User: Which surface of the target does this binder cover? The target is an MPN domain-containing protein from Pseudomonadota, possibly just one domain of it, and the binder is a 78-residue minibinder.

Target: MAIQLERTLVNRILAHAQQTPEQEVCGLVGAGNGVARSVYAVKNVAAQADRLFAMDPQQQIDAMRRMRDSGEELFAIYHSHPHAPAVPSATDLQQAAYPAALYLIISLNTRGVLEMQGYRLRGQQVEAVELEMGGD

Starting binder: MDALAIMYAKVIEKLLKEDPYAAEDIKILLPQWMNQIKNSVSEEEYEKYKKQFKEIADKYKDRLTDEEVKELIEKYLN

Structure prediction before any mutation:
């Protein structure tokens, strides 16, 4: 079944990726009543931020706390690939830690045309998830 | 990459000390952070950080009574 994402939510994620197009960006998405509503951008503190991401631990915790305080649940984790397709890398699979979460990957590897793909990641297993955008 | 592991250790200890929801957050954070450390440092350094995190978990064991959390600690820190 396709996951419905509001256009304004998608645009916020894409805007974050476009602000720093040569580095991976990352963040969390919170859902209220099963509807993805909030984007929590998190600083990427990886030493090689051009091809890896590591969420700033305090900002990640603060985002999770803000979700909890707003009655939201973690819906998705996102990050961007400046120079790779929107497909999980081997490192993405090794670092995936929450199999119930949707993983959103944004690629900027197409001359200014952004691609977003969704996955559920369970160990080395990758399940592609169809995304439908629109319907605000 | 010592900086990232040091940062994780500081943040998790502060969370366990101060935050009533620390155990729930650890269900997400511990697997993520240990996987990131393992991929970022030598095997010798990984074992050092693993021991450090185990010491923190032992210090705050009264906060870590959830069975899922106990299973994660066993999986990643032993």
């Amino acid at each position: 079944m396709a996951i419905q994402l509001e256009r304004t939510l998608v645009n916020r994620i894409l805007a974050h990726a476009q602000q720093t197009p040569e580095q991976e960006v990352c963040g969390l998405v919170g859902a209220g009543n099963g509807v993805a509503r909030s984007v929590y951008a998190v600083k990427n503190v990886a030493a090689q931020a051009d091809r890896l991401f590591a969420m700033d631990p305090q900002q990640q915790i603060d985002a999770m706390r803000r979700m909890r305080d707003s009655g939201e649940e973690l819906f998705a984790i996102y990050h961007s690939h400046p120079h790779a397709p929107a497909v999980p890398s081997a490192t993405d699979l090794q670092q995936a830690a929450y199999p119930a979460a949707l993983y959103l990957i944004i690629s900027l590897n197409t001359r200014g045309v952004l691609e977003m793909q969704g996955y559920r990641l369970r160990g080395q297993q990758v399940e592609a998830v169809e995304l439908e955008m629109g319907g605000d | 990459m010592d900086a990232l592991a040091i940062m994780y250790a500081k943040v998790i200890e502060k969370l366990l000390k101060e935050d009533p929801y620390a155990a729930e957050d650890i269900k997400i954070l511990l697997p993520q952070w240990m996987n990131q450390i393992k991929n970022s440092v030598s095997e010798e350094e990984y074992e050092k950080y693993k021991k450090q995190f185990k010491e923190i978990a032992d210090k705050y064991k009264d906060r870590l009574t959830d069975e899922e959390v106990k299973e994660l600690i066993e999986k990643y820190l032993n």

Reply: It covers a target helix bearing nonpolar Pro57, Ile61 and Met64, polar Gln60, and positively charged Arg65 and Arg68. It also reaches the preceding loop and the target's stretch from Gln94 to Tyr98. The binder meets this surface with its first two helices and the loop between them. All structures and outcomes here are computed, with nothing measured experimentally. Each trial is compared with the baseline, the best design so far.

User: How does Asp19Gln fare?

Reply: Asp19, in the binder's loop, forms a salt bridge with target Arg65. The mutant scores below the baseline. Gln19 finds no lasting contact, and although binder Glu18 and Asp25 now pair with Arg65, they apparently cannot substitute for a negative charge at position 19.

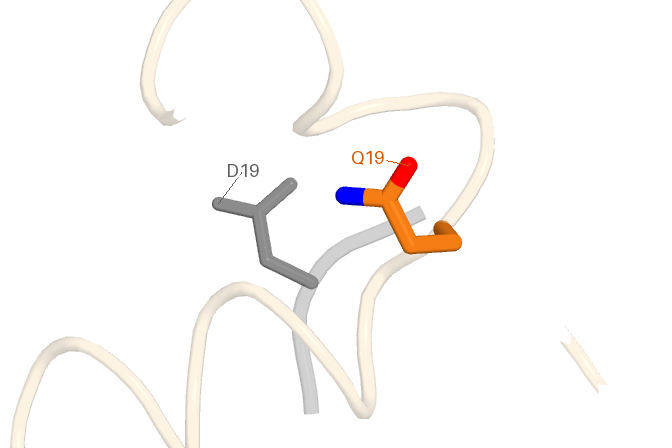
Asp19Gln, with the old binder laid onto the new pose: the old side chain is gray, the new one orange, and no target residue (blue in close-ups) is near enough to be drawn. Each close-up shows one of several predicted models, with close polar atoms joined by dashes; the description keeps to bonds found in a majority of the models.

User: What about Asp25Ala?

Reply: In binder helix 2, Asp25 rests against target Met64 and pairs with Arg68. Replacing it is predicted to diminish binding. Alanine only grazes Met64, and the missing salt bridge is the likely cost.

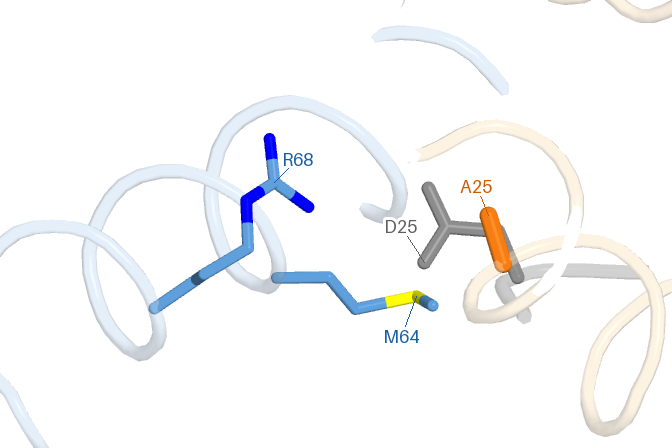
Asp25Ala, with target Met64 and Arg68.

User: And Asn35Phe?

Reply: Asn35, farther along helix 2, hydrogen-bonds to the backbone of target Gln94 and touches Gln95. This trial scores about level with the baseline, so asparagine stays. The ring lies against target Thr91, Gln94 and Gln95, perhaps making up in packing what it loses in hydrogen bonding.

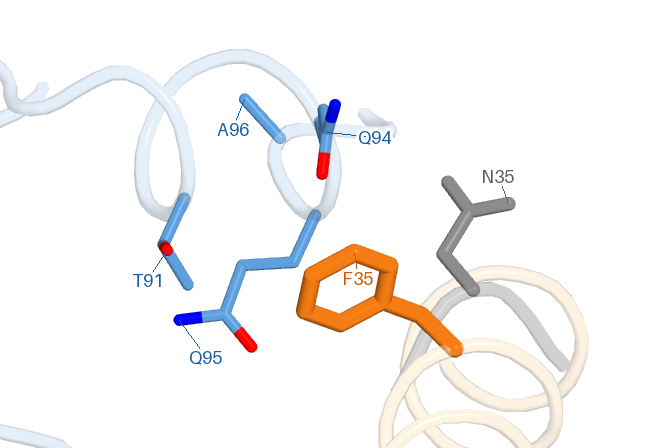
Asn35Phe, with target Thr91, Gln94, Gln95 and Ala96.

User: What happens with Asn35Gly+Gln36Met?

Reply: Next to binder Asn35 and its bond to target Gln94, Gln36 hydrogen-bonds to the backbone of target Phe53 and touches Ala54 and Gln95. The pair scores below the baseline. Glycine hardly reaches the target, while methionine keeps the packing without the bond. Losing both hydrogen bonds may matter, as may glycine's tendency to loosen helices, but the effects cannot be separated.

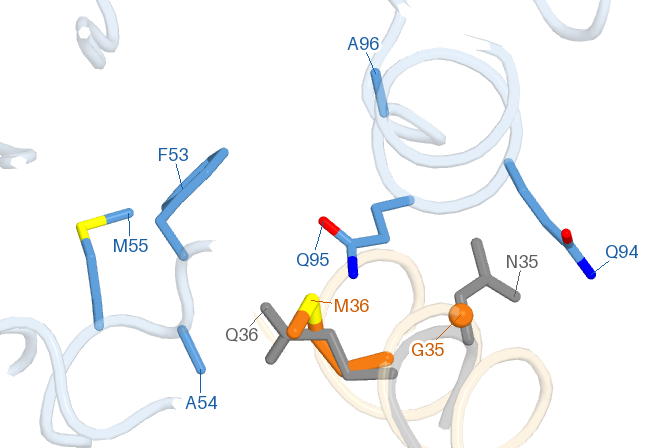
Asn35Gly+Gln36Met, with target Phe53 to Met55 and Gln94 to Ala96.

User: What does Gln32Met do?

Reply: Gln32, midway along helix 2, hydrogen-bonds to target Gln60. The mutation is predicted to boost binding and joins the baseline. Methionine reaches target Ile77 and Tyr98, suggesting that a flexible nonpolar chain suits this spot better than an amide. Binder Trp33 also gains contact with target Ile61, and binder Gln36 bonds to the backbone of target Met55.

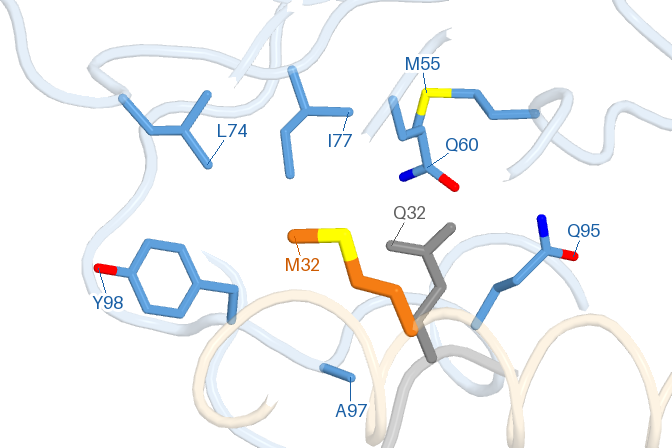
Gln32Met, with target residues including Gln60, Ile77 and Tyr98.

User: How about Pro31Phe?

Reply: Pro31, in helix 2, only brushes target Ala97. Phenylalanine here scores far below the baseline. The ring does settle against Ala97, but binder Met32 loses target Ile77, and binder Val11 loses target Ile61. The added bulk may shift the binder away from more useful contacts.

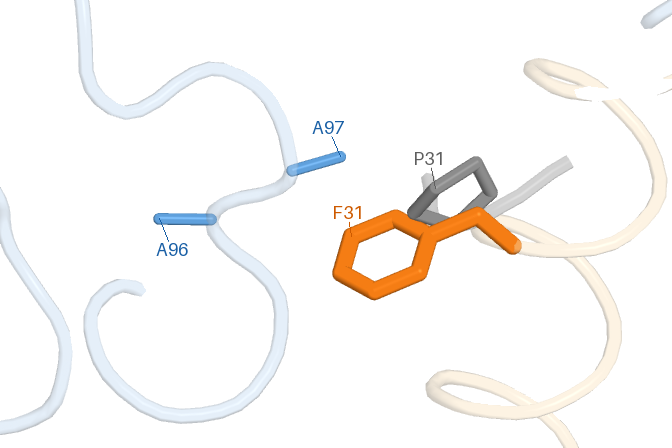
Pro31Phe, with target Ala96 and Ala97.

User: And Gln36Ile?

Reply: Binder Gln36 currently touches target Ala54 and Gln95 and bonds to the Met55 backbone. The swap is predicted to diminish binding. Isoleucine keeps the packing, but its side chain cannot hydrogen-bond, and a branched hydrocarbon may sit poorly beside the polar backbone of this target loop.

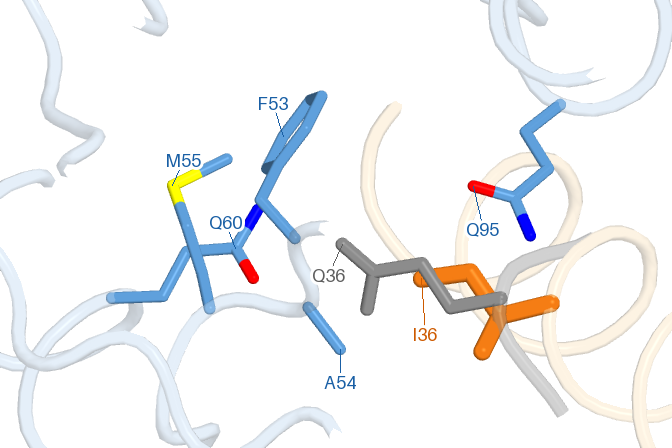
Gln36Ile, with target residues including Ala54, Met55 and Gln95.

User: What comes of Lys14Tyr+Leu29Gly?

Reply: Lys14 in helix 1 grazes target Gln58, while Leu29 in helix 2 lies against target Gln60 and Ile61. Together the mutations score below the baseline. Tyrosine hydrogen-bonds to target Arg65, but glycine scarcely meets Gln60, and binder Met32 loses target Ile77 and Tyr98. Removing a central side chain is a plausible cause, though neither mutation is isolated.

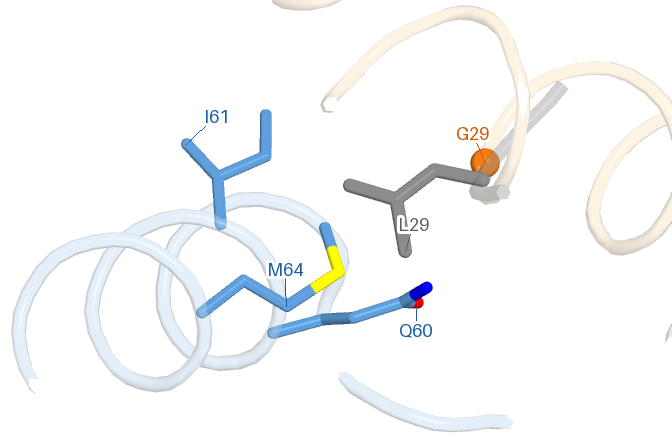
Leu29Gly, with target Gln60, Ile61 and Met64.

User: What about Ile28Leu?

Reply: Ile28, in helix 2, nestles against target Met64 and Tyr98. The mutant scores far below the baseline. Leucine keeps Met64, but packing against Tyr98 gives way to a hydrogen bond from the binder's backbone. Binder Met32 loses target Ile77, and binder Asn35 and Gln36 lose their bonds to the target backbone. The two side chains are isomers, so the position of the branch probably matters.

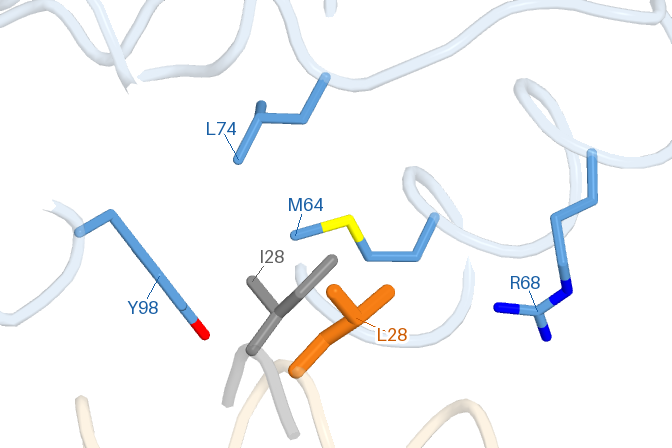
Ile28Leu, with target Met64, Arg68, Leu74 and Tyr98.

User: How does Trp33Tyr turn out?

Reply: Trp33, in helix 2, covers target Pro57 and Ile61 and hydrogen-bonds to Gln60. Tyrosine is predicted to diminish binding sharply. It makes only glancing contact with all three, so its single ring seems unable to span the surface that tryptophan's double ring covers.

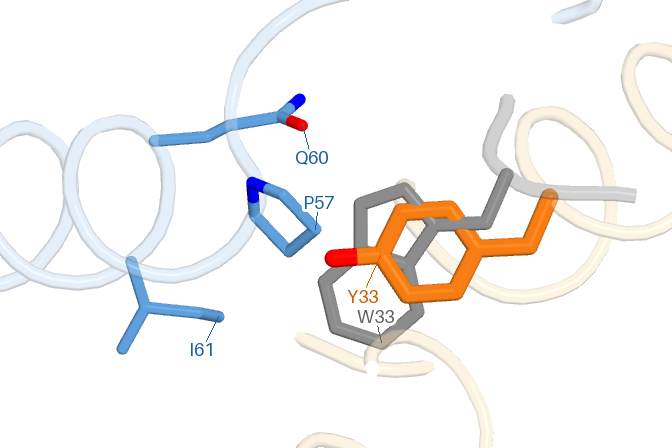
Trp33Tyr, with target Pro57, Gln60 and Ile61.

User: And Leu29Val?

Reply: Binder Leu29 sits against target Gln60 and Ile61. Valine scores above the baseline and is carried forward with Gln32Met. It meets target Met64, while binder Asp25 gains target Ile61 and Met64, and binder Leu4 reaches target Pro57. A shorter side chain that still offers nonpolar surface may let the helices fit more closely.

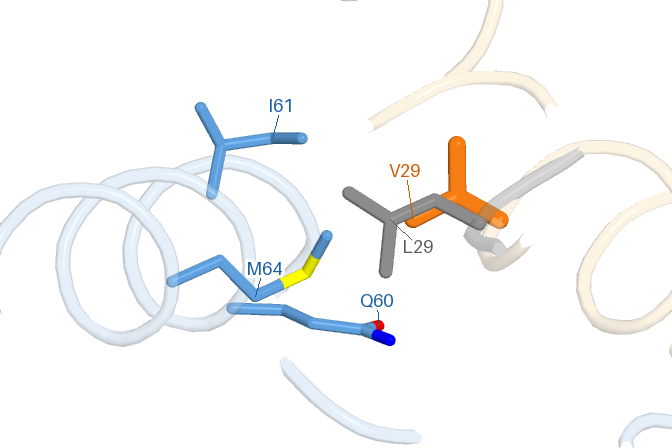
Leu29Val, with target Gln60, Ile61 and Met64.

User: What does Ile28Leu do with Val29 beside it?

Reply: Binder Ile28 now touches target Leu74 as well as Met64 and Tyr98. Leucine again scores below the baseline. It retains Met64 and makes the backbone bond to Tyr98, but misses Leu74, and binder Met32 again parts from target Ile77. The repetition supports the idea that isoleucine's shape fits here.

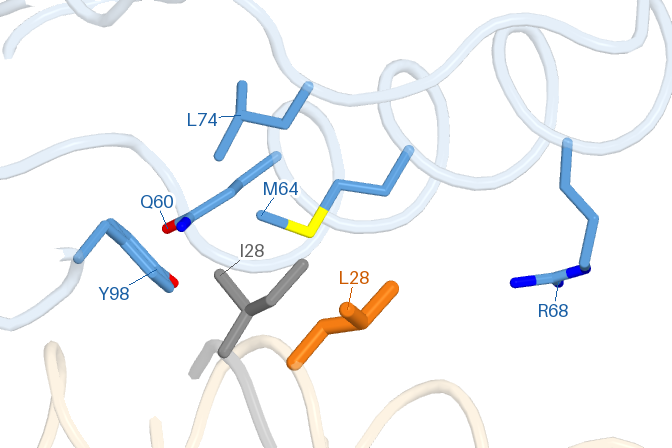
Ile28Leu, with target Gln60, Met64, Arg68, Leu74 and Tyr98.

User: What about Val11Ala+Ile28Lys?

Reply: Val11, in helix 1, touches target Pro57, Gln58 and Ile61, and binder Ile28 has the same partners as before. Predicted binding is essentially unchanged, and the pair is not adopted. Alanine keeps only Pro57, while binder Tyr8 gains a bond to the backbone of target Met55. Lysine touches target Met64 and bonds through its backbone to Tyr98, but brings its positive charge near target Arg68. A gain along helix 1 may offset that repulsion.

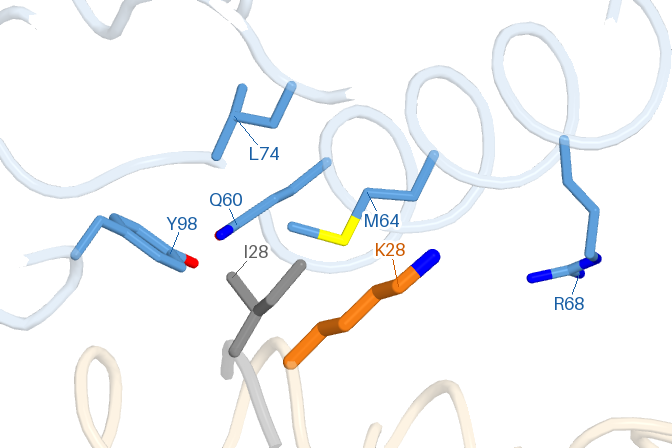
Ile28Lys, with target residues including Met64, Arg68 and Tyr98.

User: And Val11Ala+Gln36Asn?

Reply: Binder Val11 still meets target Pro57, Gln58 and Ile61, while binder Gln36 touches target Ala54 and now bonds to Gln95. This combination is predicted to boost binding and becomes the baseline. Alanine keeps Pro57, and asparagine keeps Ala54 without the bond. Binder Leu4, Met7 and Tyr8 engage target Ala54, Val45 and the Met55 backbone, respectively. Those gains appear in both trials containing Val11Ala, hinting that alanine lets helix 1 resettle, though neither mutation can take sole credit for the outcome.

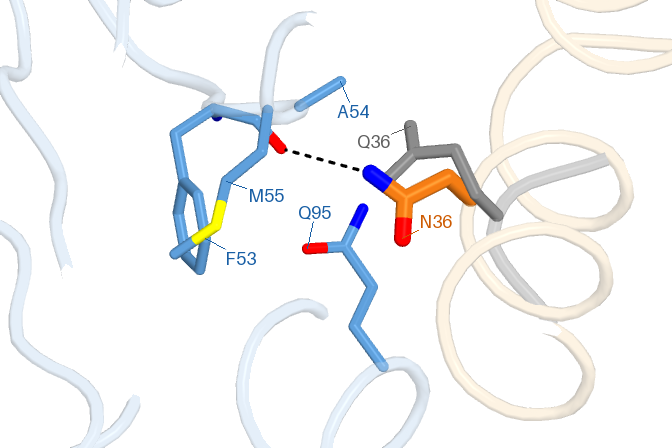
Gln36Asn, with target Phe53, Ala54, Met55 and Gln95.

User: How does Tyr8Arg+Ile28Lys fare?

Reply: Binder Tyr8 bonds to the backbone of target Met55 and leans on Pro57, while binder Ile28 contacts target Met64, Leu74 and Tyr98. The result scores far below the baseline. Arginine retains only Pro57 and lysine only Met64, and binder Lys14 loses a hydrogen bond to target Gln58. Charged chains probably suit these largely nonpolar sites poorly, though each one's share is unknown.

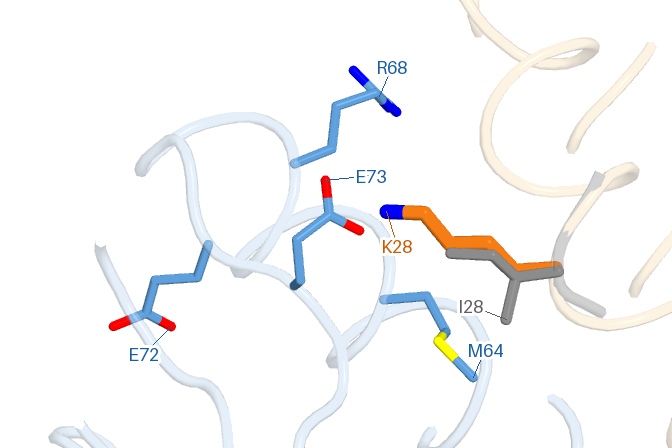
Ile28Lys, with the old binder laid onto the new pose, and target Met64, Arg68, Glu72 and Glu73.

User: What happens with Lys14Ser?

Reply: Binder Lys14 hydrogen-bonds to target Gln58 in this baseline. Shortening it is predicted to diminish binding. Serine makes no stable contact with the target, presumably because it cannot reach across the gap.

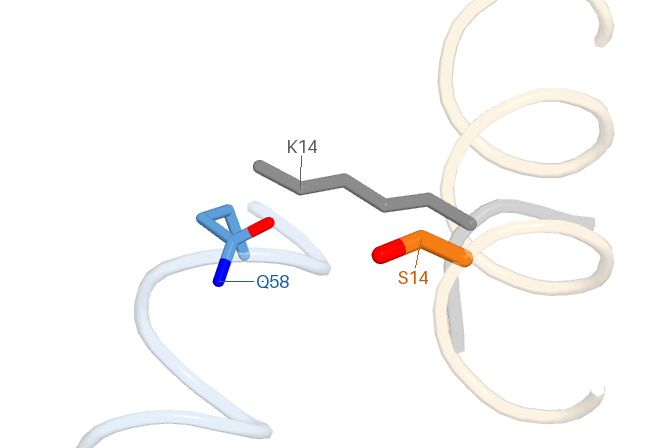
Lys14Ser, with target Gln58.

User: And Asp19Glu+Asn35Met?

Reply: Binder Asp19 pairs with target Arg65, and binder Asn35 bonds to the backbone of target Gln94 and touches Gln95. The mutant scores on a par with the baseline, which stays. Glutamate preserves the salt bridge and adds contact with target Ile61, while methionine lies along Gln94 and Gln95. Keeping the charge and exchanging a bond for packing may explain the tie.

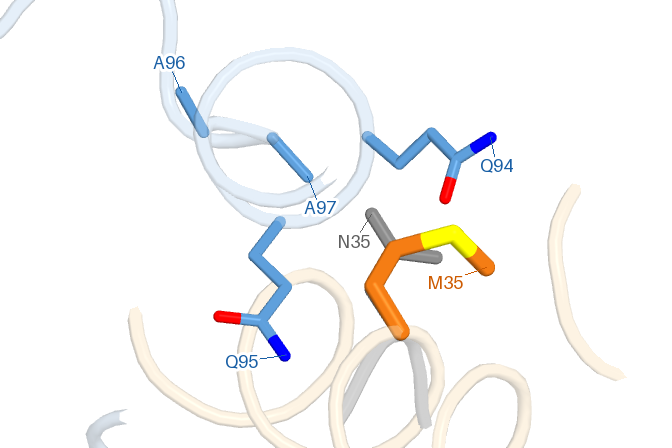
Asn35Met, with target Gln94, Gln95, Ala96 and Ala97.

User: Which design is best overall?

Reply: The one carrying Val11Ala+Leu29Val+Gln32Met+Gln36Asn, which scores far above the starting binder and has a confidently predicted interface.

Final binder: MDALAIMYAKAIEKLLKEDPYAAEDIKIVLPMWMNNIKNSVSEEEYEKYKKQFKEIADKYKDRLTDEEVKELIEKYLN

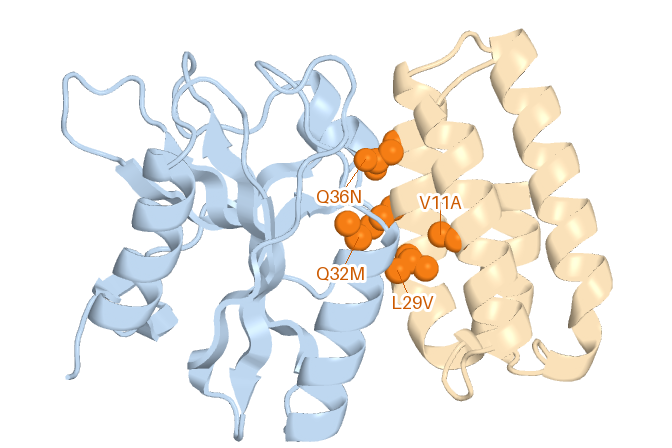
The whole final complex, with the target pale blue, the binder pale orange and the side chains that differ from the start as orange spheres.

User: So what does this target want from a binder?

Reply: The predictions favor a closely fitted nonpolar core on binder helix 2: isoleucine at 28 against target Met64, Leu74 and Tyr98, compact valine at 29, methionine at 32 reaching target Ile77, and tryptophan at 33 over target Pro57 and Ile61.

Around that core, they favor acidic side chains at binder positions 19 and 25, facing target Arg65 and Arg68, and a long hydrogen-bond donor at 14 for target Gln58. Binder Tyr8, Ala11 and Asn36 also look suitable, although the evidence comes from paired mutations. Binder position 35 tolerates large nonpolar side chains.

The predictions argue against removing either acid, adding a bulky ring at 31, shrinking the ring at 33, or placing leucine at 28 or isoleucine at 36. Less certainly, they disfavor glycine in helix 2 and positive charges at 8 and 28 together.